# Designing a minibinder against MraZ

The target is the transcriptional regulator MraZ from Planctomycetota.

Target sequence: MKDQEMALLIGEFETTIDAKHRLAVNSSFREQIDPEEDGSNFILVLGPDRHLWLYPDESYRRLLASLKRSPLPDRRTRRIDLLFAMARLVKPDKQGRIVLPEKSMERAVISSEVTLTGVFDHIEIWPRAEWERHVEESLPTYGEVLYDASDHLGASGGPTEP

Starting binder sequence: SIEELIELADSFIEEAKSEFEDALKRGADPEEAEALYDLVRAFFRSMKRFLRRRKDKGLSPEQYEFYRSLAKQMYALYVKFMSDLIEEAQ

Predicted starting complex, target first:
């Protein structure tokens, strides 16, 4: 991760998967992606909580390179082997739509209503209702963390306010 | 302006390096402190890359405030988490 520049994948966006299993990747995400640096395609993987993850394909390859810096096998690298095995290259069309493989949708147990959420280095595809519950359950802790962080910044006295 | 946000990101990168070096002097775990610093540096470098690519198109007022607020929140979280690492060492 040192000295890396990557797509800044952030935000949440509601969308739908159509009858042909196509999903539009929002323009706000696509604007963050540099085809020469991040790649023109995505790698789709099944995340540990059974949500689908999308990485720009060159960004994924750099991530893999960083994980292979430790040549010794251990339990951590063994657990991610399935992640790699289920990875799929998906190529967006000119409208930014990707086709989700049927097996990926089955494993993630997703239907037509989804939320795309950017988590810095990748996009996650969540069932819409599940994402809504996750946010609602997380908001009390989230607010407290932000207040604590703001208090630390204010104590430092920097001119970082609007 | 986009230039203002790039300057802000550069300032946060410099401040983040200073905070990281201070945390090491104060006994923070080197591996954890470096991982945190690497993450925040990558974040701000990625923001600058986007902003540089956006210079011709510009930002709406809403986009400007979004990125300004995001940068400040990210740096505040970095400072808090680095401070937590220092406390754990004490």
């Amino acid at each position: 991760m040192k000295d890396q520049e990557m797509a800044l994948l952030i935000g949440e966006f509601e969308t739908t998967i159509d009858a042909k299993h196509r999903l539009a990747v929002n323009s706000s995400f696509r604007e963050q992606i540099d085809p020469e640096e991040d790649g023109s395609n995505f790698i789709l993987v099944l995340g540990p909580d059974r949500h689908l993850w999308l990485y720009p394909d060159e960004s994924y390859r750099r991530l893999l390179a960083s994980l292979k810096r430790s040549p010794l096998p251990d339990r951590r690298t063994r657990r991610i082997d399935l992640l790699f095995a289920m990875a799929r290259l998906v190529k967006p069309d000119k409208q930014g739509r990707i086709v989700l493989p049927e097996k990926s949708m089955e494993r993630a147990v997703i239907s037509s209503e989804v939320t795309l959420t950017g988590v810095f280095d990748h996009i996650e595809i969540w069932p819409r209702a599940e994402w809504e519950r996750h946010v609602e359950e997380s908001l009390p802790t989230y607010g407290e963390v932000l207040y604590d962080a703001s208090d630390h910044l204010g104590a430092s006295g920097g001119p970082t306010e609007p | 302006s986009i230039e203002e946000l790039i300057e802000l990101a550069d300032s946060f990168i410099e401040e983040a390096k200073s905070e990281f070096e201070d945390a090491l002097k104060r006994g923070a775990d080197p591996e954890e402190a470096e991982a945190l610093y690497d993450l925040v540096r990558a974040f701000f470098r990625s923001m600058k890359r986007f902003l540089r690519r956006r210079k011709d198109k510009g930002l709406s007022p809403e986009q400007y405030e979004f990125y300004r607020s995001l940068a400040k929140q990210m740096y505040a979280l970095y400072v808090k988490f680095m401070s937590d690492l220092i406390e754990e060492a004490q």

Every structure and outcome here is a computer prediction, and none has been measured.

## L39R, R41K and R52H

In the binder's second helix, L39 rests against target F120, while R41 and R52 form salt bridges with target D3 and E5. What happens when all three change?

Result: The modelled interaction gets weaker, and the variant has no reliable placement on the target. A charge beside an aromatic patch and the loss of a salt bridge are both plausible causes. The starting design stays.

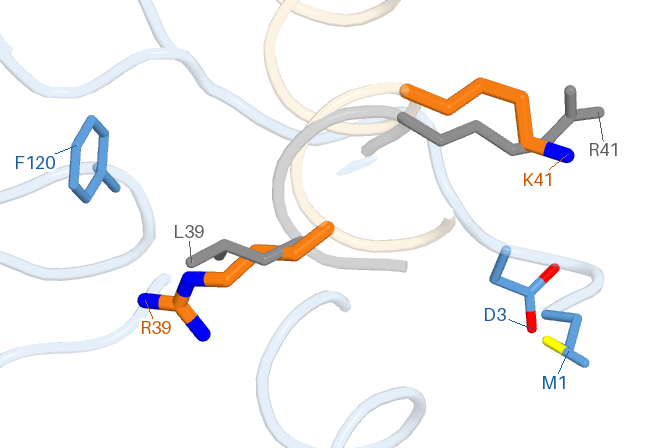
L39R and R41K near target M1, D3 and F120, with old side chains in gray, new ones in orange and target residues in blue. Throughout, dashed lines are the polar contacts of just the one model drawn; some don't hold up in repeat predictions, and the text doesn't count them.

## F12H, R52W and V79H

Binder F12, in the first helix, has no lasting target contact. R52 pairs with target E5, and V79, in the third helix, lies against target H152. How do three new rings fare?

Result: This variant is set aside, as the modelled interaction weakens and its position becomes uncertain. Tryptophan cannot replace the salt bridge to E5, which may account for part of the loss.

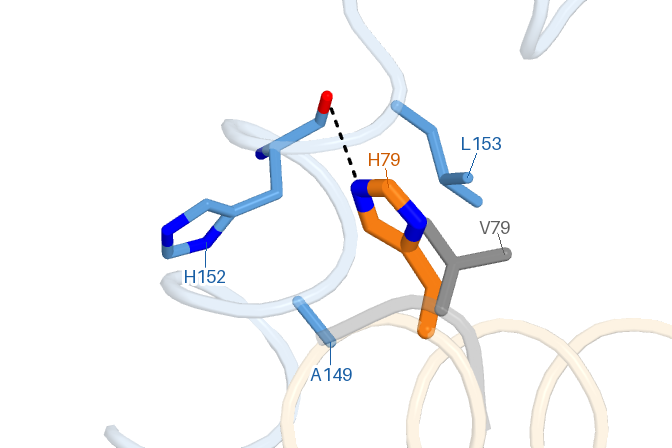
V79H with target A149, H152 and L153.

## L39F, K72I and K80Y

Binder L39 touches target F120. In the third helix, K72 hydrogen-bonds to the backbone of target T160, and K80 lies along target D148, A149 and H152. What comes of making these positions more hydrophobic?

Result: The modelled interaction gets stronger, and all three mutations enter the best design so far. F39 and Y80 keep their predecessors' partners, while I72 lets go of the target. Broader aromatic surfaces probably suit both patches, though no single mutation can take the credit.

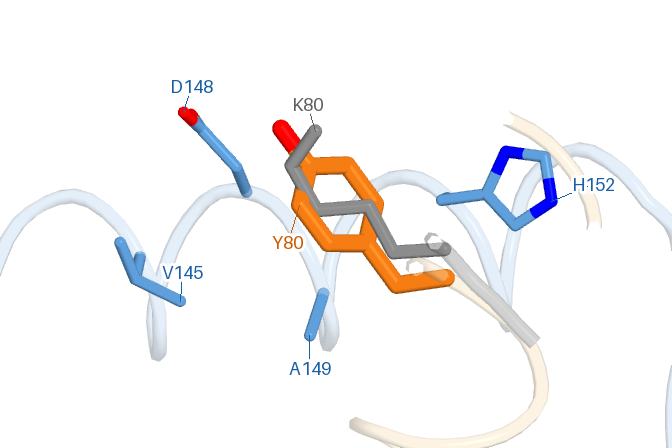
K80Y with target V145, D148, A149 and H152.

## F39V, A76L and V79H

Binder F39 sits against target F120. A76 only grazes target A149 and L153, as V79 does H152 and L153. Does moving bulk from the second helix to the third help?

Result: The modelled interaction is weaker than in the best design so far, so nothing is kept. L76 meets target L153, and H79 hydrogen-bonds to the backbone of H152 and L153, but V39 no longer holds F120. That loss may outweigh the additions.

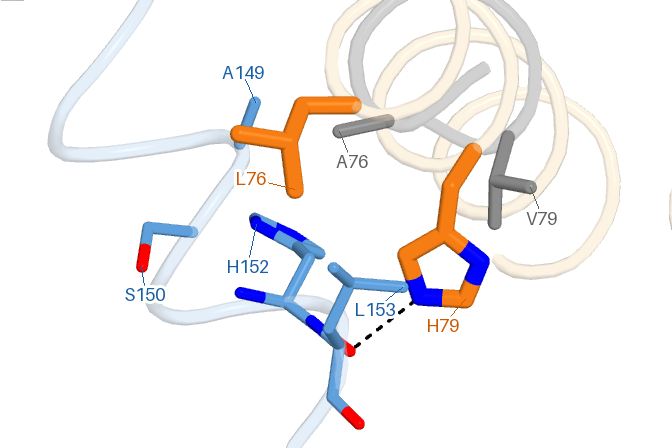
V79H and A76L with target A149, S150, H152 and L153.

## F43I, R49M and R68Y

In the second helix, binder F43 covers target L8 and F120. R49 lies along target E5 and M6, hydrogen-bonds to the Q32 backbone and pairs with target D38. Binder R68 brushes target E161. Can other shapes fill these roles?

Result: The modelled interaction becomes far weaker, with no dependable pose, and the variant is dropped. Methionine has much of arginine's reach but cannot form its polar bonds, and isoleucine offers less surface than phenylalanine. Either could matter.

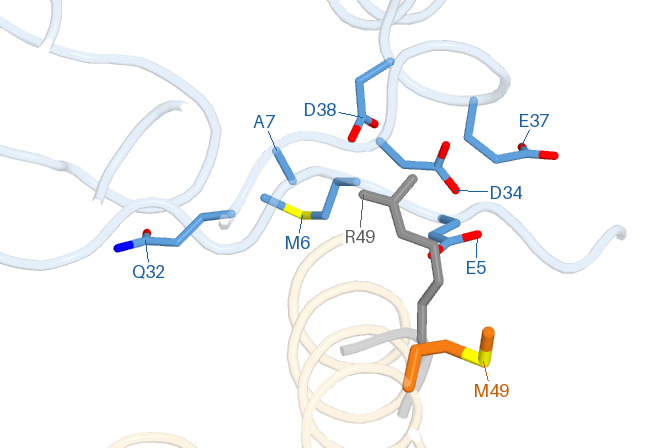
R49M with target E5, M6, Q32 and D38.

## R45N, R49Q and F66K

Binder R45 hydrogen-bonds to the target D3 backbone and pairs with E5, while R49 pairs with target D38. F66, in the third helix, touches target I10. What do two neutral amides and a lysine do here?

Result: A much weaker modelled interaction rules this variant out, and no clear arrangement emerges. The shorter, uncharged amides probably serve this acidic region poorly, and lysine also brings a charge next to hydrophobic I10.

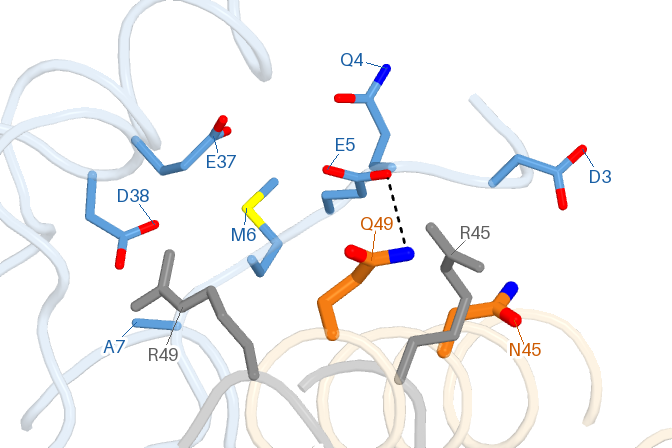
R49Q and R45N with target D3, E5, M6 and D38.

## R52Y, R68G and Y75L

Binder R52 forms a salt bridge with target E5. In the third helix, R68 skims target E161, and Y75 now has no regular partner. How does this trio compare?

Result: The modelled interaction gets weaker, leaving the best design so far unchanged. L75 finds target P159, but Y52 and G68 make no lasting contact. Histidine, tryptophan and tyrosine at 52 have each appeared in weaker variants, suggesting that the salt bridge matters, although other mutations always came along.

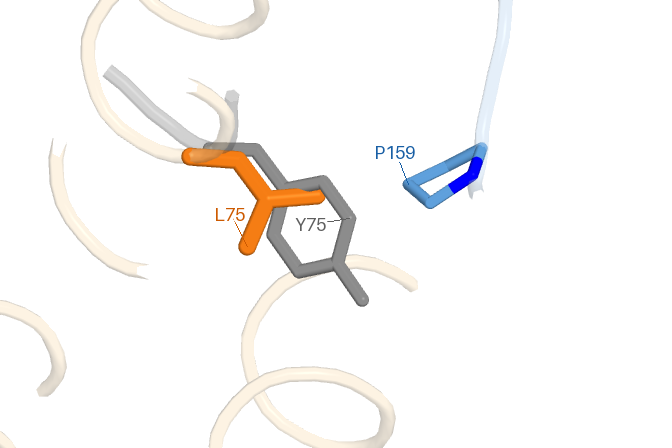
Y75L with target P159.

## A42E and F50M

Both positions lie in the binder's second helix, where A42 touches target F120 and F50 leans on target Q32. What follows from two flexible replacements?

Result: The modelled interaction weakens sharply, and neither mutation is kept. E42 reaches target Q4 and F120, while M50 only skims L8 and Q32. Binder E34 and R41 also lose their bonds to target K2. An acid may be unwelcome beside F120 and the target's acidic N-terminal stretch, and methionine seems to fill the ring's space poorly.

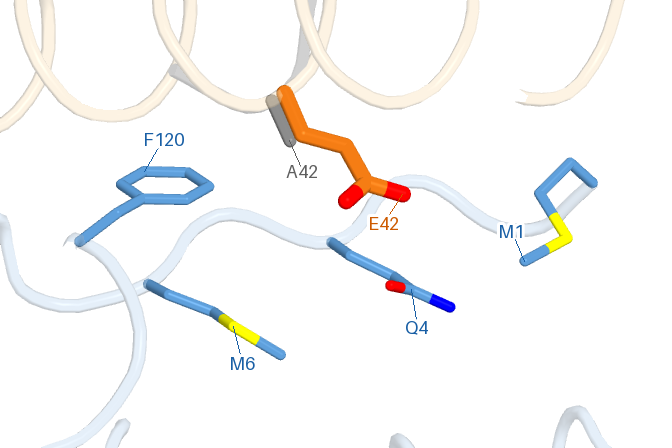
A42E with target M1, Q4, M6 and F120.

## S46D and F66R

Binder S46, in the second helix, hydrogen-bonds to the target M6 backbone and nestles against M6 and F120. F66 contacts target I10. Is there a place for charge at these sites?

Result: The modelled interaction is far weaker and the binder's position is unresolved, so the variant is discarded. Both mutations put charges beside nonpolar side chains, where shedding water is likely to be costly.

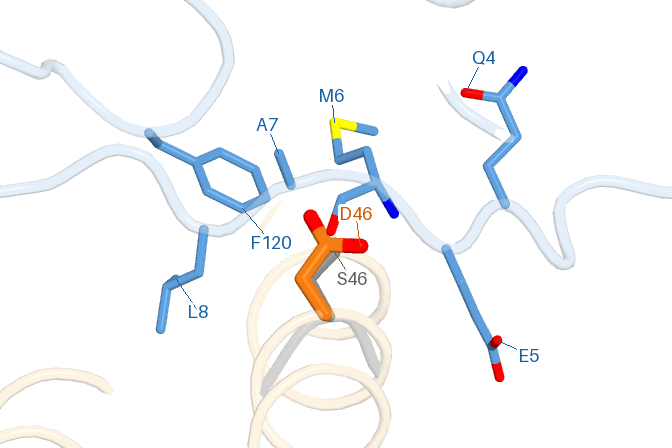
S46D near target M6, L8 and F120, with the variant overlaid on the earlier design's pose.

## F39L, S46D and Y80F

Binder F39 touches target F120, S46 bonds to the target M6 backbone, and Y80 lies over target D148, A149 and H152. How does aspartate at 46 fare in this company?

Result: Again the modelled interaction gets much weaker, no trustworthy pose appears, and nothing carries forward. Leucine at 39 was already present in the starting design, and Y80F keeps a ring, so suspicion falls on S46D without being proven.

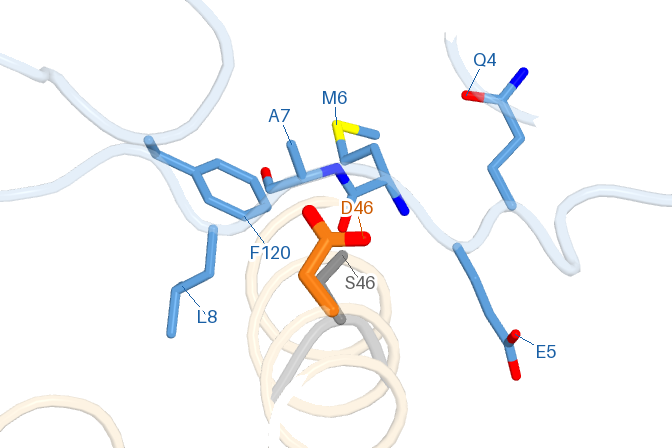
S46D near target E5, M6 and F120, with the variant overlaid on the earlier design's pose.

## R41M, S46L and F81M

Binder R41 pairs with target D3 and hydrogen-bonds to the K2 backbone. S46 bonds to the target M6 backbone, and F81, in the third helix, grazes target V145. What do nonpolar replacements bring?

Result: They leave the modelled interaction far weaker, without a convincing placement, and are not kept. Leucine at 46 has no side-chain hydrogen bond to offer, and methionine at 41 gives up a salt bridge. Both losses may contribute.

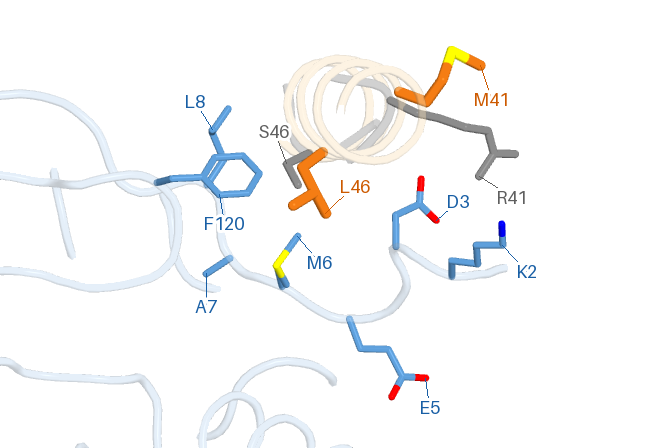
S46L and R41M with target K2, D3, M6 and F120.

## F39Y, A42M and Y75H

Binder F39 and A42 both touch target F120, while Y75 has no settled contact. What changes with larger side chains around F120 and a histidine at 75?

Result: The modelled interaction holds about level, and the best design so far stands. Y39 keeps F120, M42 reaches target Q4 and M6 as well as F120, and H75 stays free. Binder R49 and R53 lose some contacts, perhaps offsetting the additions.

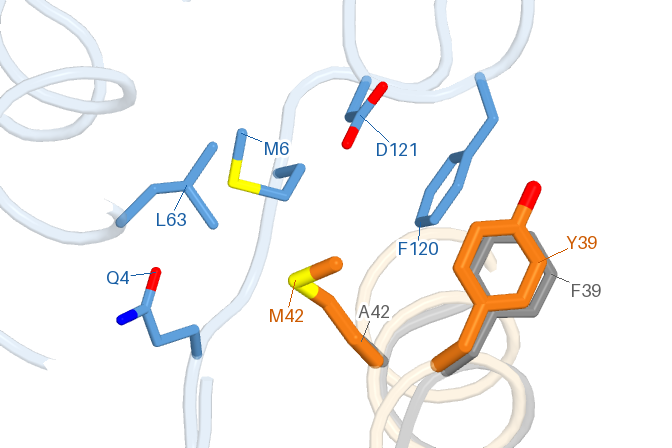
A42M and F39Y with target Q4, M6 and F120.

## S46N, R54M and V79A

Binder S46 bonds to the target M6 backbone. R54, late in the second helix, now only brushes target E31, and V79 lightly touches target H152 and L153. Where do these three mutations lead?

Result: The modelled interaction strengthens, making this variant the best design so far. N46 keeps the M6 hydrogen bond and reaches target L8, M54 settles against E31, and the A79 backbone hydrogen-bonds to H152. Asparagine, like serine, is neutral and can donate a hydrogen bond, which may explain its fit. The gain belongs to the three together.

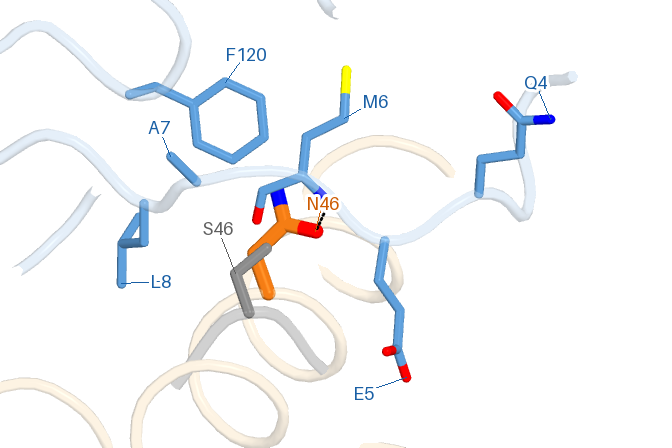
S46N with target M6, L8 and F120.

## A42M and F66V

Binder A42 now just grazes target F120, and F66 rests on target I10. What happens when one grows and the other shrinks?

Result: The modelled interaction gets stronger, and both mutations are carried forward. M42 only lightly touches target K2 and F120, and V66 skims I10, while binder Q63 gains a hydrogen bond to target E31. These contacts do not clearly explain the gain. A42M also appeared in a variant with no net change, so its own contribution is uncertain.

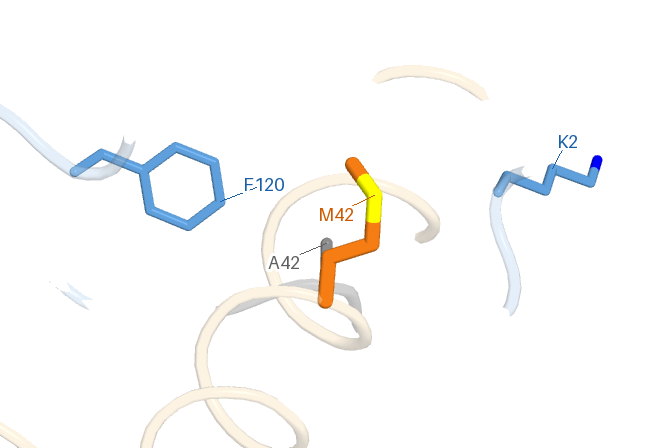
A42M with target K2 and F120.

## E4D, R26Q and K55L

Binder E4 and R26 sit in the first helix and K55 in the second, all without lasting target contacts. Do they influence the interface?

Result: The modelled interaction is essentially unchanged, so the best design so far remains. The new side chains also stay clear of the target, which probably explains the lack of effect.

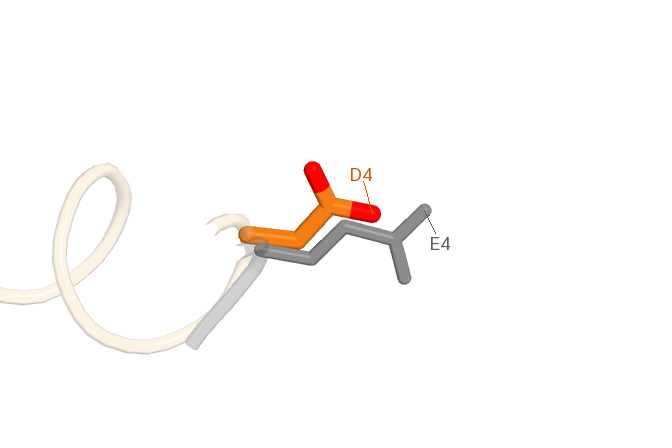
E4D, with no target residue near enough to be drawn.

## S18R and D38E

Neither binder S18, in the first helix, nor binder D38, in the second, now has a regular target partner. Do longer side chains make a difference?

Result: The modelled interaction stays about the same, and the mutations are not adopted. Neither new residue finds a partner. Binder Y80 loses a hydrogen bond to target D148, at no evident cost.

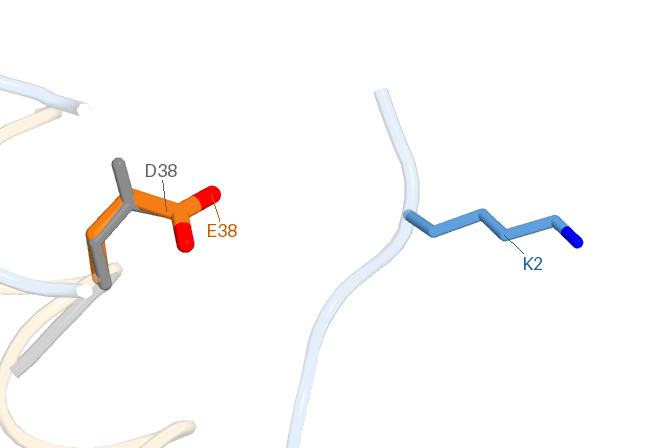
D38E with target K2.

## M47Y, R53I and F81K

Binder M47, in the second helix, touches target L8. R53 hydrogen-bonds to the target E31 backbone and pairs with target D34, while F81 lies against target V145. How does the interface respond to these swaps?

Result: The modelled interaction turns far weaker, the pose is uncertain, and the variant is set aside. Isoleucine cannot make arginine's polar bonds, lysine puts a charge by V145, and tyrosine may crowd L8. Their effects cannot be separated.

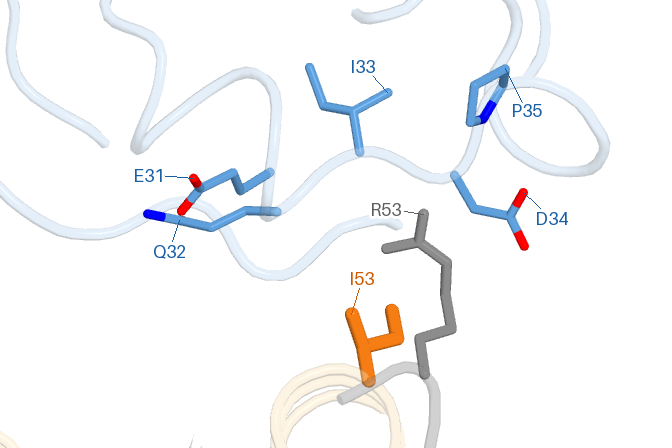
R53I with target E31, Q32 and D34.

## N46I and Y67I

Binder N46 hydrogen-bonds to the target M6 backbone and touches M6 and L8. Y67, in the third helix, lies against target I10. Does isoleucine suit these hydrophobic neighbours?

Result: The modelled interaction gets much weaker, with no reliable placement, so neither mutation stays. Like leucine, isoleucine at 46 cannot donate a side-chain hydrogen bond, a likely cause, though losing the ring at 67 may also count.

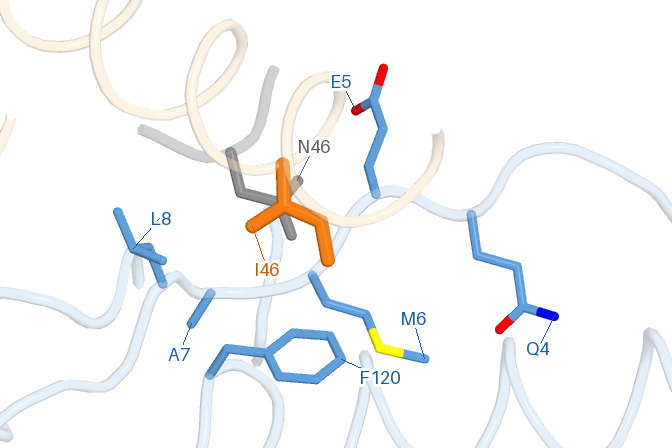
N46I with target M6, A7, L8 and F120.

## The overall best design

The best design carries L39F, A42M, S46N, R54M, F66V, K72I, V79A and K80Y. Its modelled interaction is far stronger than the starting design's, and its interface is predicted with confidence.

Final binder sequence: SIEELIELADSFIEEAKSEFEDALKRGADPEEAEALYDFVRMFFRNMKRFLRRMKDKGLSPEQYEVYRSLAIQMYALYAYFMSDLIEEAQ

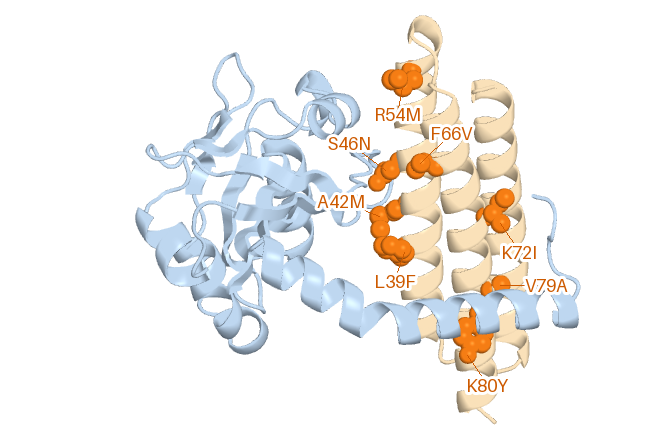
The final complex, with the target in pale blue, the binder in pale orange and side chains that differ from the start as orange spheres.

## What this target wants from a binder

The predictions favor a second helix that presents positive charges to the target's acids. Binder R41 and R45 meet target D3, R52 meets E5, R49 meets D38, R53 meets D34, and K57 meets E31. Every variant that replaces one of these arginines has a weaker modelled interaction, though always with other mutations present.

Among those charges, the predictions favor aromatic binder residues at 39 and 43 against target F120, and at 50 against Q32, with M47 beside target L8. Position 46 appears to need a small, neutral hydrogen-bond donor for the target M6 backbone, such as serine or asparagine.

On the third helix, the favored design places Y67 and L70 against target I10, Y80 over D148, A149 and H152, and F81 against V145, with a small residue at 79.

The predictions argue against aspartate, leucine or isoleucine at binder position 46, glutamate at 42, arginine or valine at 39, histidine at 79, and positive charges at 66 or 81. Because mutations always come in groups, each of these preferences is an inference.